# A minibinder for an Enterovibrio nickel transport protein

A lone arginine stands on a loop at this site on a nickel transport protein from Enterovibrio. It shares the site with strands bearing two phenylalanines and a tyrosine, and with a loop carrying glutamate and asparagine. The binder is a helical protein of 82 residues. Every structure and outcome here is a computed prediction, untested by experiment.

Target sequence: MKKTLTAVLVMLASSSAFAQAPTTELSVTTVRGGAFVQVTQDGEPISGYDVSTSINALGSKSTDENGFVYFSLSPQQTQRIDFFVIDEDGHKIKKTRTIERS

Starting binder: SAELKAYYAALNPAQVLEALRHITTHEEAFLGFIAALRAIKEDPSVKEKAIAILEKKLPSVDKDMRAFLKFIIEYIRKYQPQ

In silico complex, binder last:
Amino acid sequence: MKKTLTAVLVMLASSSAFAQAPTTELSVTTVRGGAFVQVTQDGEPISGYDVSTSINALGSKSTDENGFVYFSLSPQQTQRIDFFVIDEDGHKIKKTRTIERS
Amino acid sequence: SAELKAYYAALNPAQVLEALRHITTHEEAFLGFIAALRAIKEDPSVKEKAIAILEKKLPSVDKDMRAFLKFIIEYIRKYQPQ
């Protein structure tokens, strides 16, 4: 028991030394006619984060108190659309989805 | 629309549940979803009531709205307010 706990603490300490910055994640769920996008940091929804798409005309939208934005999407042709945020370190976090023609 | 957004933002938990019964558009579904999450923080008993209302709508809505509502229901089911 104690030897096992010691080994676990060493591995956790080593892992902690490599995991310094929060991890920003983008969750995109497509439905007909739109997409739900949620932004989380270390699993926690984050408000006020600007979500952008590869469709410039949609602009960006800021996440609400639960980390969500919604995009209404009714493309004339089936196409791939990128959803992305820029994190605090300047890294682009991107997810791509195929949006069916409406 | 800004008007619809303001409407949902002002609802108390009981009014949120009533608004969920009348969802007909994706915008209404999204705004109702966000209002439901807020209402659950204020009154945890809203969670099961909101799920029941949305599940009752599933047979009567089109395929697009059904997918929309299924996502919402699954999220609410797993939601644990902070």
């Amino acid at each position: 028991m104690k030897k096992t706990l010691t080994a676990v603490l060493v591995m956790l300490a080593s892992s902690s030394a490599f995991a310094q910055a929060p991890t920003t994640e983008l969750s995109v769920t497509t439905v007909r006619g739109g997409a739900f996008v949620q932004v989380t940091q270390d699993g926690e929804p984050i408000s006020g984060y600007d979500v952008s798409t590869s469709i410039n005309a949609l602009g960006s939208k800021s996440t609400d108190e639960n980390g969500f934005v919604y995009f209404s999407l009714s493309p004339q042709q089936t196409q791939r659309i990128d959803f992305f945020v820029i994190d605090e370190d300047g890294h682009k976090i991107k997810k791509t989805r195929t949006i069916e023609r409406s | 629309s800004a008007e619809l957004k303001a409407y949902y933002a002002a609802l108390n938990p009981a009014q949120v549940l009533e608004a969920l019964r009348h969802i007909t558009t994706h915008e209404e579904a999204f705004l109702g979803f966000i209002a439901a999450l807020r209402a659950i923080k204020e009154d945890p008993s809203v969670k099961e009531k909101a799920i029941a209302i949305l599940e009752k709508k599933l047979p009567s809505v089109d395929k697009d709205m059904r997918a929309f509502l299924k996502f919402i229901i699954e999220y609410i089911r797993k939601y644990q307010p902070q």

At the start, binder helices 3 and 5 lie against the target's Phe36, Phe68 and Tyr70, and both reach its Arg32. Each chain has its own Asp64 and Phe68. Each step makes one substitution in the running best, initially the starting design, and is judged against it.

## The face of helix 3

What does histidine in place of the binder's Ile34 do? It is predicted to weaken binding greatly. Isoleucine rests against the target's Asp64 and Phe68, whereas the variant cannot be placed reliably. A wider, rigid ring may fit poorly between those residues.

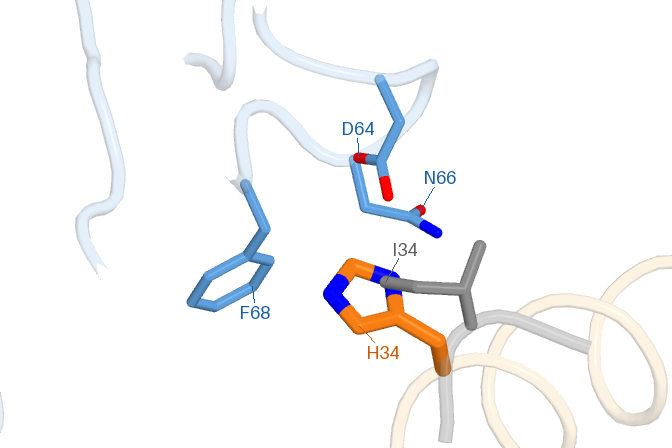
Histidine in place of binder Ile34, with the old side chain gray, the new one orange, and target Asp64, Asn66 and Phe68 blue. These views use one predicted model apiece and draw its polar contacts as dashes; the text goes by what most predictions agree on, which may be fewer bonds.

How does asparagine fare in place of the binder's Leu37, one turn along? The substitution is predicted to be damaging. Leucine lies against the target's Asn66, and no dependable complex emerges with asparagine. Even a polar neighbour may be better served by leucine's shape and its greater tendency to form a helix.

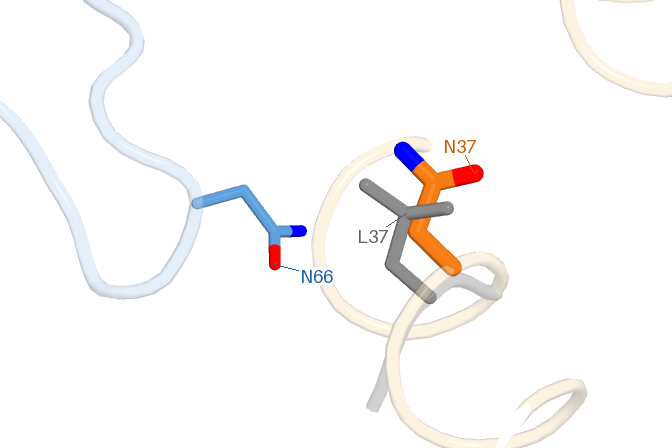
Asparagine in place of binder Leu37, beside target Asn66.

What follows from tyrosine in place of the binder's Phe33? Weaker binding is predicted. The original ring touches the target's Phe36 and Phe68, while the variant's position is uncertain. Tyrosine adds only a hydroxyl, which may be costly to bury beside two nonpolar rings.

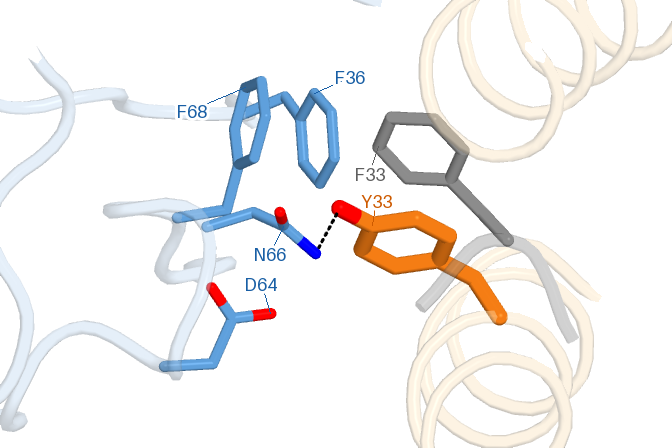
Tyrosine in place of binder Phe33, with target Phe36, Asp64, Asn66 and Phe68.

## Helix 5 against the strands

What happens with aspartate in place of the binder's Phe68? This is predicted to be severely damaging. Phenylalanine meets the target's Val31, Phe36 and Tyr70, and with aspartate the binder finds no convincing placement. A short, charged group probably cannot cover this patch or repay the cost of shedding its water.

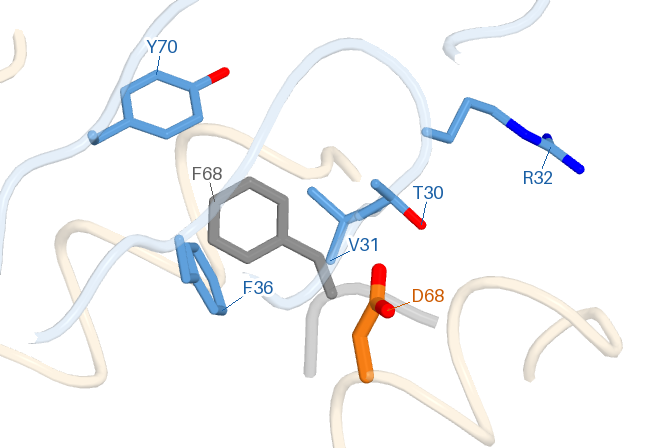
Aspartate in place of binder Phe68, with target residues including Val31, Phe36 and Tyr70.

And histidine in place of the same binder Phe68? It is predicted to weaken binding, though less than aspartate does. Again, no trustworthy arrangement replaces the contacts with target Val31, Phe36 and Tyr70. Keeping a ring may soften the loss, but this one is smaller and more polar.

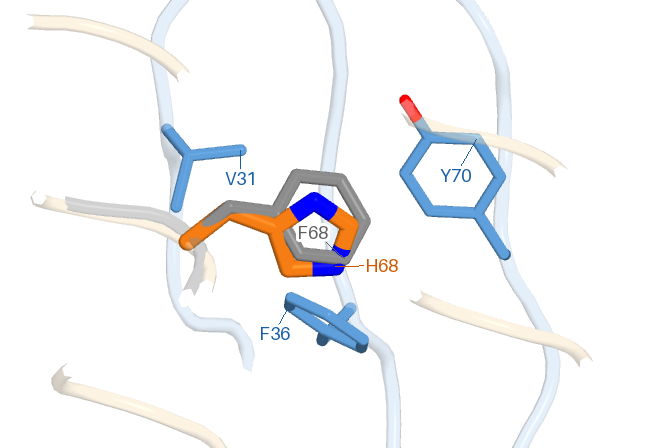
Histidine in place of binder Phe68, overlaid on the earlier pose with target Val31, Phe36 and Tyr70.

## Along the target's loops

What is the effect of tryptophan in place of the binder's Asp64, on helix 5? Binding is predicted to weaken sharply. Aspartate sits against the target's Arg32 and forms a salt bridge with it, while the variant has no reliable binding geometry. Lost charge pairing and added bulk could both contribute.

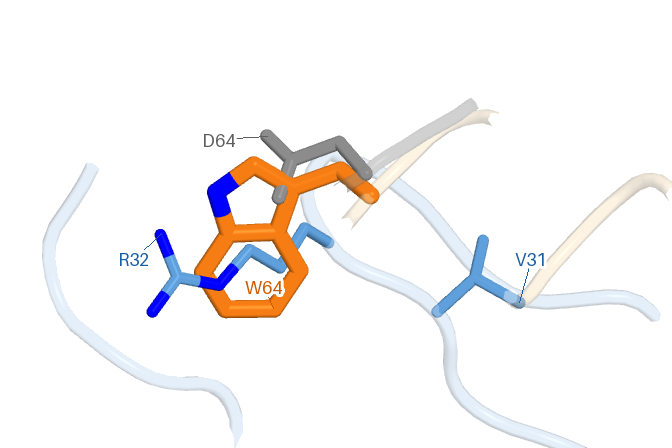
Tryptophan in place of binder Asp64, overlaid on the earlier pose with target Val31 and Arg32.

What about tyrosine in place of the binder's Arg38, on helix 3? It is predicted to be very damaging. Arginine only grazes the target's Glu65, yet the variant cannot be positioned with confidence. So slight a contact hardly explains the loss, although opposite charges can attract without close packing.

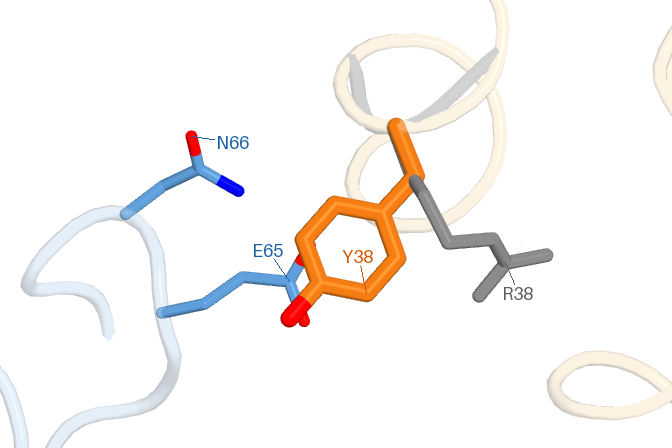
Tyrosine in place of binder Arg38, overlaid on the earlier pose with target Glu65 and Asn66.

How does serine fare in place of the binder's Ala67, on helix 5? It is predicted to strengthen binding greatly, and Ser67 enters the running best. Alanine merely brushes the target's Val31, whereas serine lies against target Arg32 and hydrogen bonds to its backbone. The binder's Phe68 loses contact with target Val31, but anchoring the loop through a small hydroxyl appears to outweigh that.

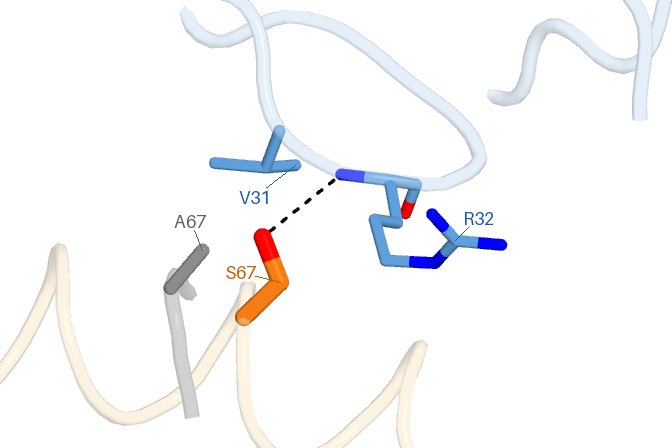
Serine in place of binder Ala67, near target Val31 and Arg32.

What does alanine in place of the binder's Arg38 do? A large weakening of binding is predicted. In the running best, this arginine now makes a salt bridge with the target's Glu65, while alanine keeps no lasting contact. Together with the tyrosine result, this suggests that reach and positive charge matter here.

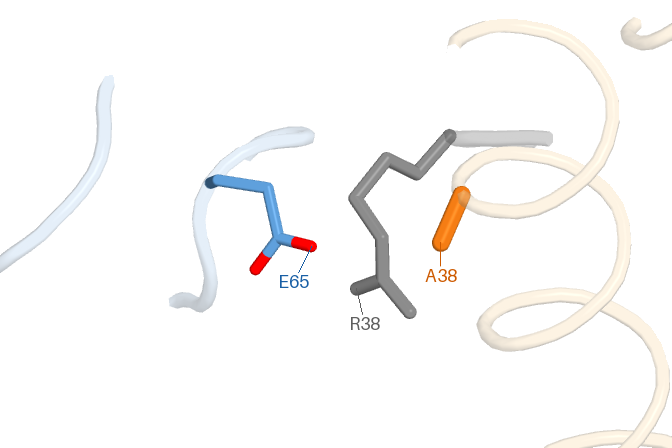
Alanine in place of binder Arg38, with target Glu65.

What comes of aspartate in place of the binder's Lys63, on helix 5? The substitution is predicted to be damaging, so lysine stays. Lysine touches the target's Arg32 despite their like charges. Aspartate keeps that contact and adds a salt bridge, and the binder's His26 gains a hydrogen bond to target Tyr70. These apparently favorable contacts do not explain the outcome.

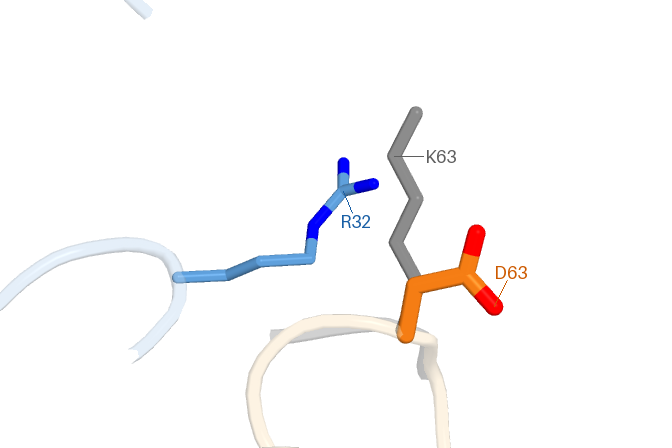
Aspartate in place of binder Lys63, beside target Arg32.

## Around the aromatic patch

What happens with methionine in place of the binder's Phe33? It is predicted to weaken binding substantially. In the running best, the ring leans on the target's Phe68, and the methionine variant yields no dependable complex. Since tyrosine also scores below phenylalanine, the position seems to need a side chain that is both flat and nonpolar.

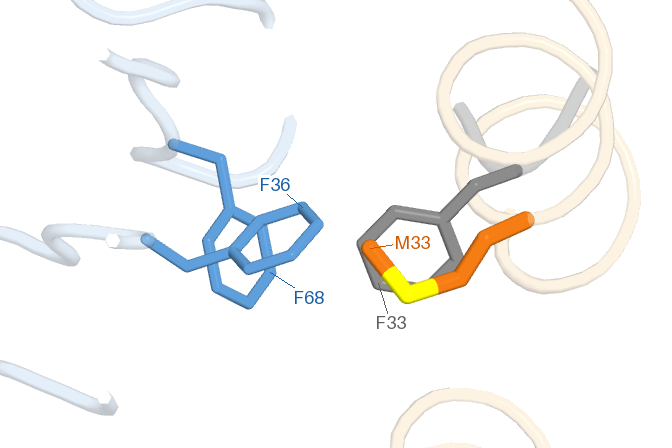
Methionine in place of binder Phe33, with target Phe36 and Phe68.

How does leucine do in place of the binder's Tyr75, on helix 5? This is predicted to be highly damaging. Tyrosine hydrogen bonds to the target's Gln38 and rests on target Phe68, while the variant's placement is unresolved. Leucine has neither the hydroxyl nor the ring, and either absence could matter.

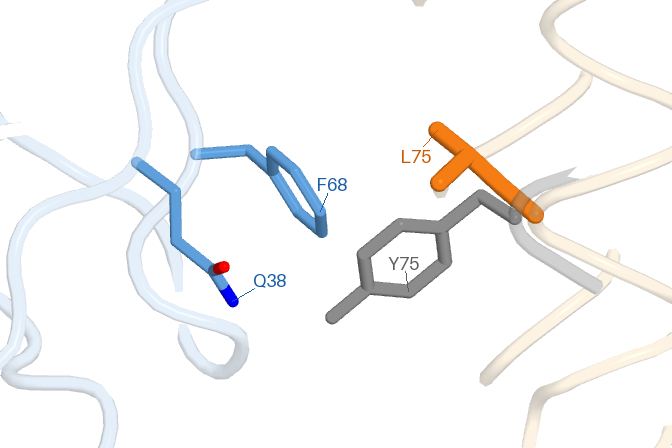
Leucine in place of binder Tyr75, with target Gln38 and Phe68.

What follows from glutamate in place of the binder's Phe68? Much weaker binding is predicted. Phenylalanine contacts the target's Phe36 and Tyr70, whereas glutamate contacts its Val31 and Phe36, and the binder's Ile72 comes to touch target Phe36. The new contacts presumably cannot make up for trading a ring for a charge on a largely nonpolar surface.

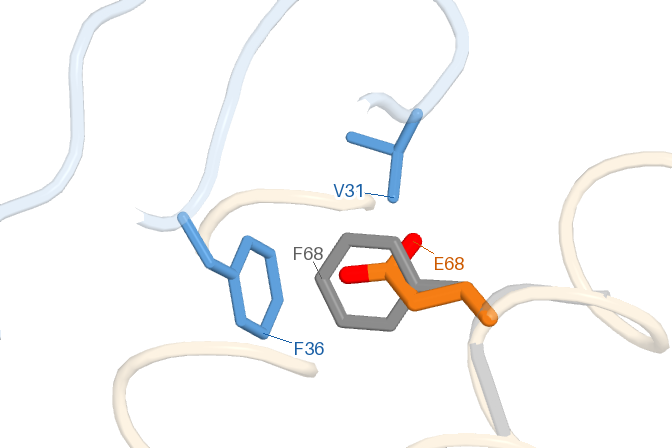
Glutamate in place of binder Phe68, with the old binder overlaid on the new pose beside target Val31 and Phe36.

With Ser67 now present, what does aspartate in place of the binder's Phe68 do? It is again predicted to be severely damaging. The ring's contacts with target Phe36 and Tyr70 give way to an uncertain complex. The serine's hydrogen bond apparently cannot compensate.

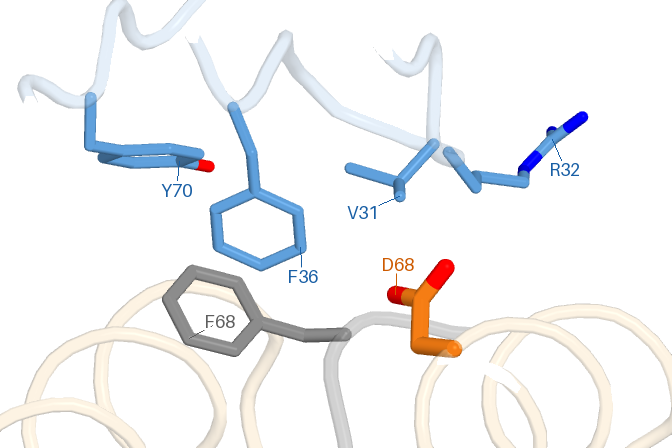
Aspartate in place of binder Phe68, with target Val31, Arg32, Phe36 and Tyr70.

What about tryptophan in place of the binder's Tyr75? Binding is predicted to weaken greatly. Tyrosine engages both Gln38 and Phe68 of the target, but tryptophan leaves the binder without a convincing placement. Taken with leucine, this suggests that the position depends on tyrosine's particular size and hydroxyl.

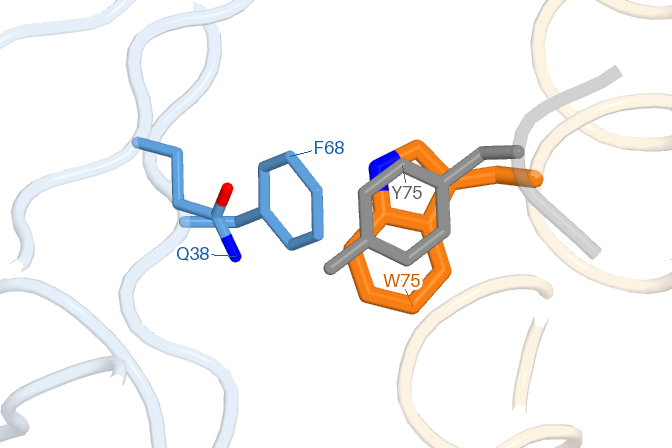
Tryptophan in place of binder Tyr75, with target Gln38 and Phe68.

## Helices 4 and 3

What is the effect of isoleucine in place of the binder's Ala50, on helix 4? It is predicted to be advantageous, and Ile50 joins Ser67 in the running best. Neither side chain touches the target consistently, so contacts do not explain the gain. Better packing within the binder is one possibility.

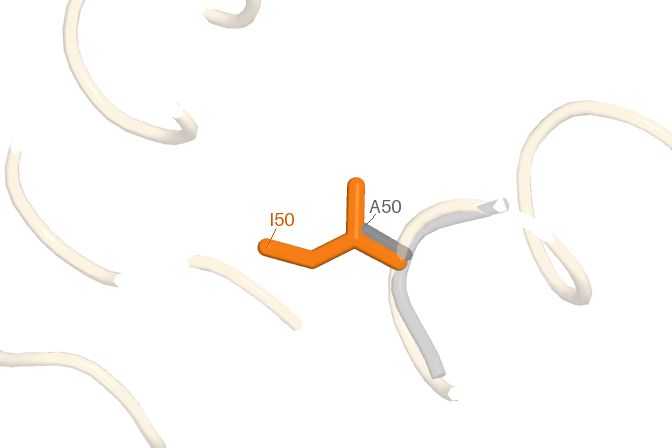
Isoleucine in place of binder Ala50, with no target residue near enough to draw.

How does serine fare in place of the binder's Ile34? It is predicted to strengthen binding and is carried forward. In the running best, isoleucine lies against the target's Asp64, Glu65 and Phe68, and serine exchanges this packing for a hydrogen bond to Glu65. A small donor seems to suit these acidic surroundings, so histidine's earlier loss may reflect shape more than polarity.

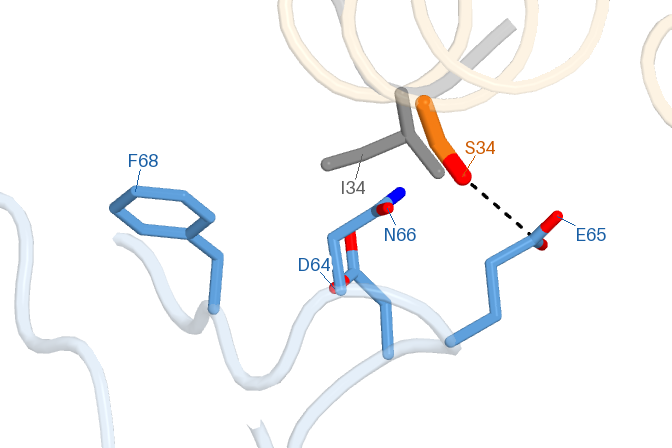
Serine in place of binder Ile34, with target Asp64, Glu65, Asn66 and Phe68.

## The whole interface

The overall best design carries Ser34, Ile50 and Ser67. It is predicted to bind much more strongly than the start, and its interface is modelled with confidence.

Final binder: SAELKAYYAALNPAQVLEALRHITTHEEAFLGFSAALRAIKEDPSVKEKIIAILEKKLPSVDKDMRSFLKFIIEYIRKYQPQ

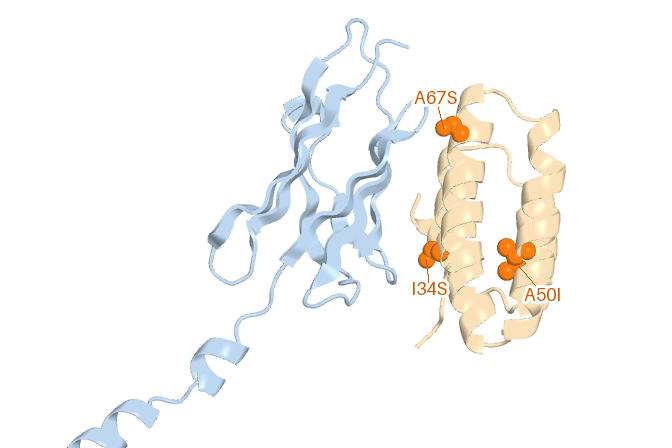
The final complex, with the target pale blue, the binder pale orange, and side chains that differ from the start as orange spheres.

The predictions favor aromatic side chains over the target's strands. Binder Phe33 and Phe68 meet the target's rings, Tyr75 adds a hydrogen bond to target Gln38, and all three outperform every replacement tried. Binder Phe30 and Phe71 also cover this surface, though no step tests them.

At the loops, the predictions favor well-placed polar groups: binder Asp64 and Ser67 for target Arg32, and binder Arg38 and Ser34 for target Glu65. Each target residue thus receives an opposite charge and a small hydroxyl. Leucine is preferred to asparagine at binder position 37, and isoleucine to alanine at 50, away from the interface.

On the binder, the predictions argue against acidic or polar residues at 68, rings at 34, 38 and 64, and shortening Arg38 to alanine. They also prefer Lys63 to aspartate, a reminder that an extra modelled salt bridge need not make a better design.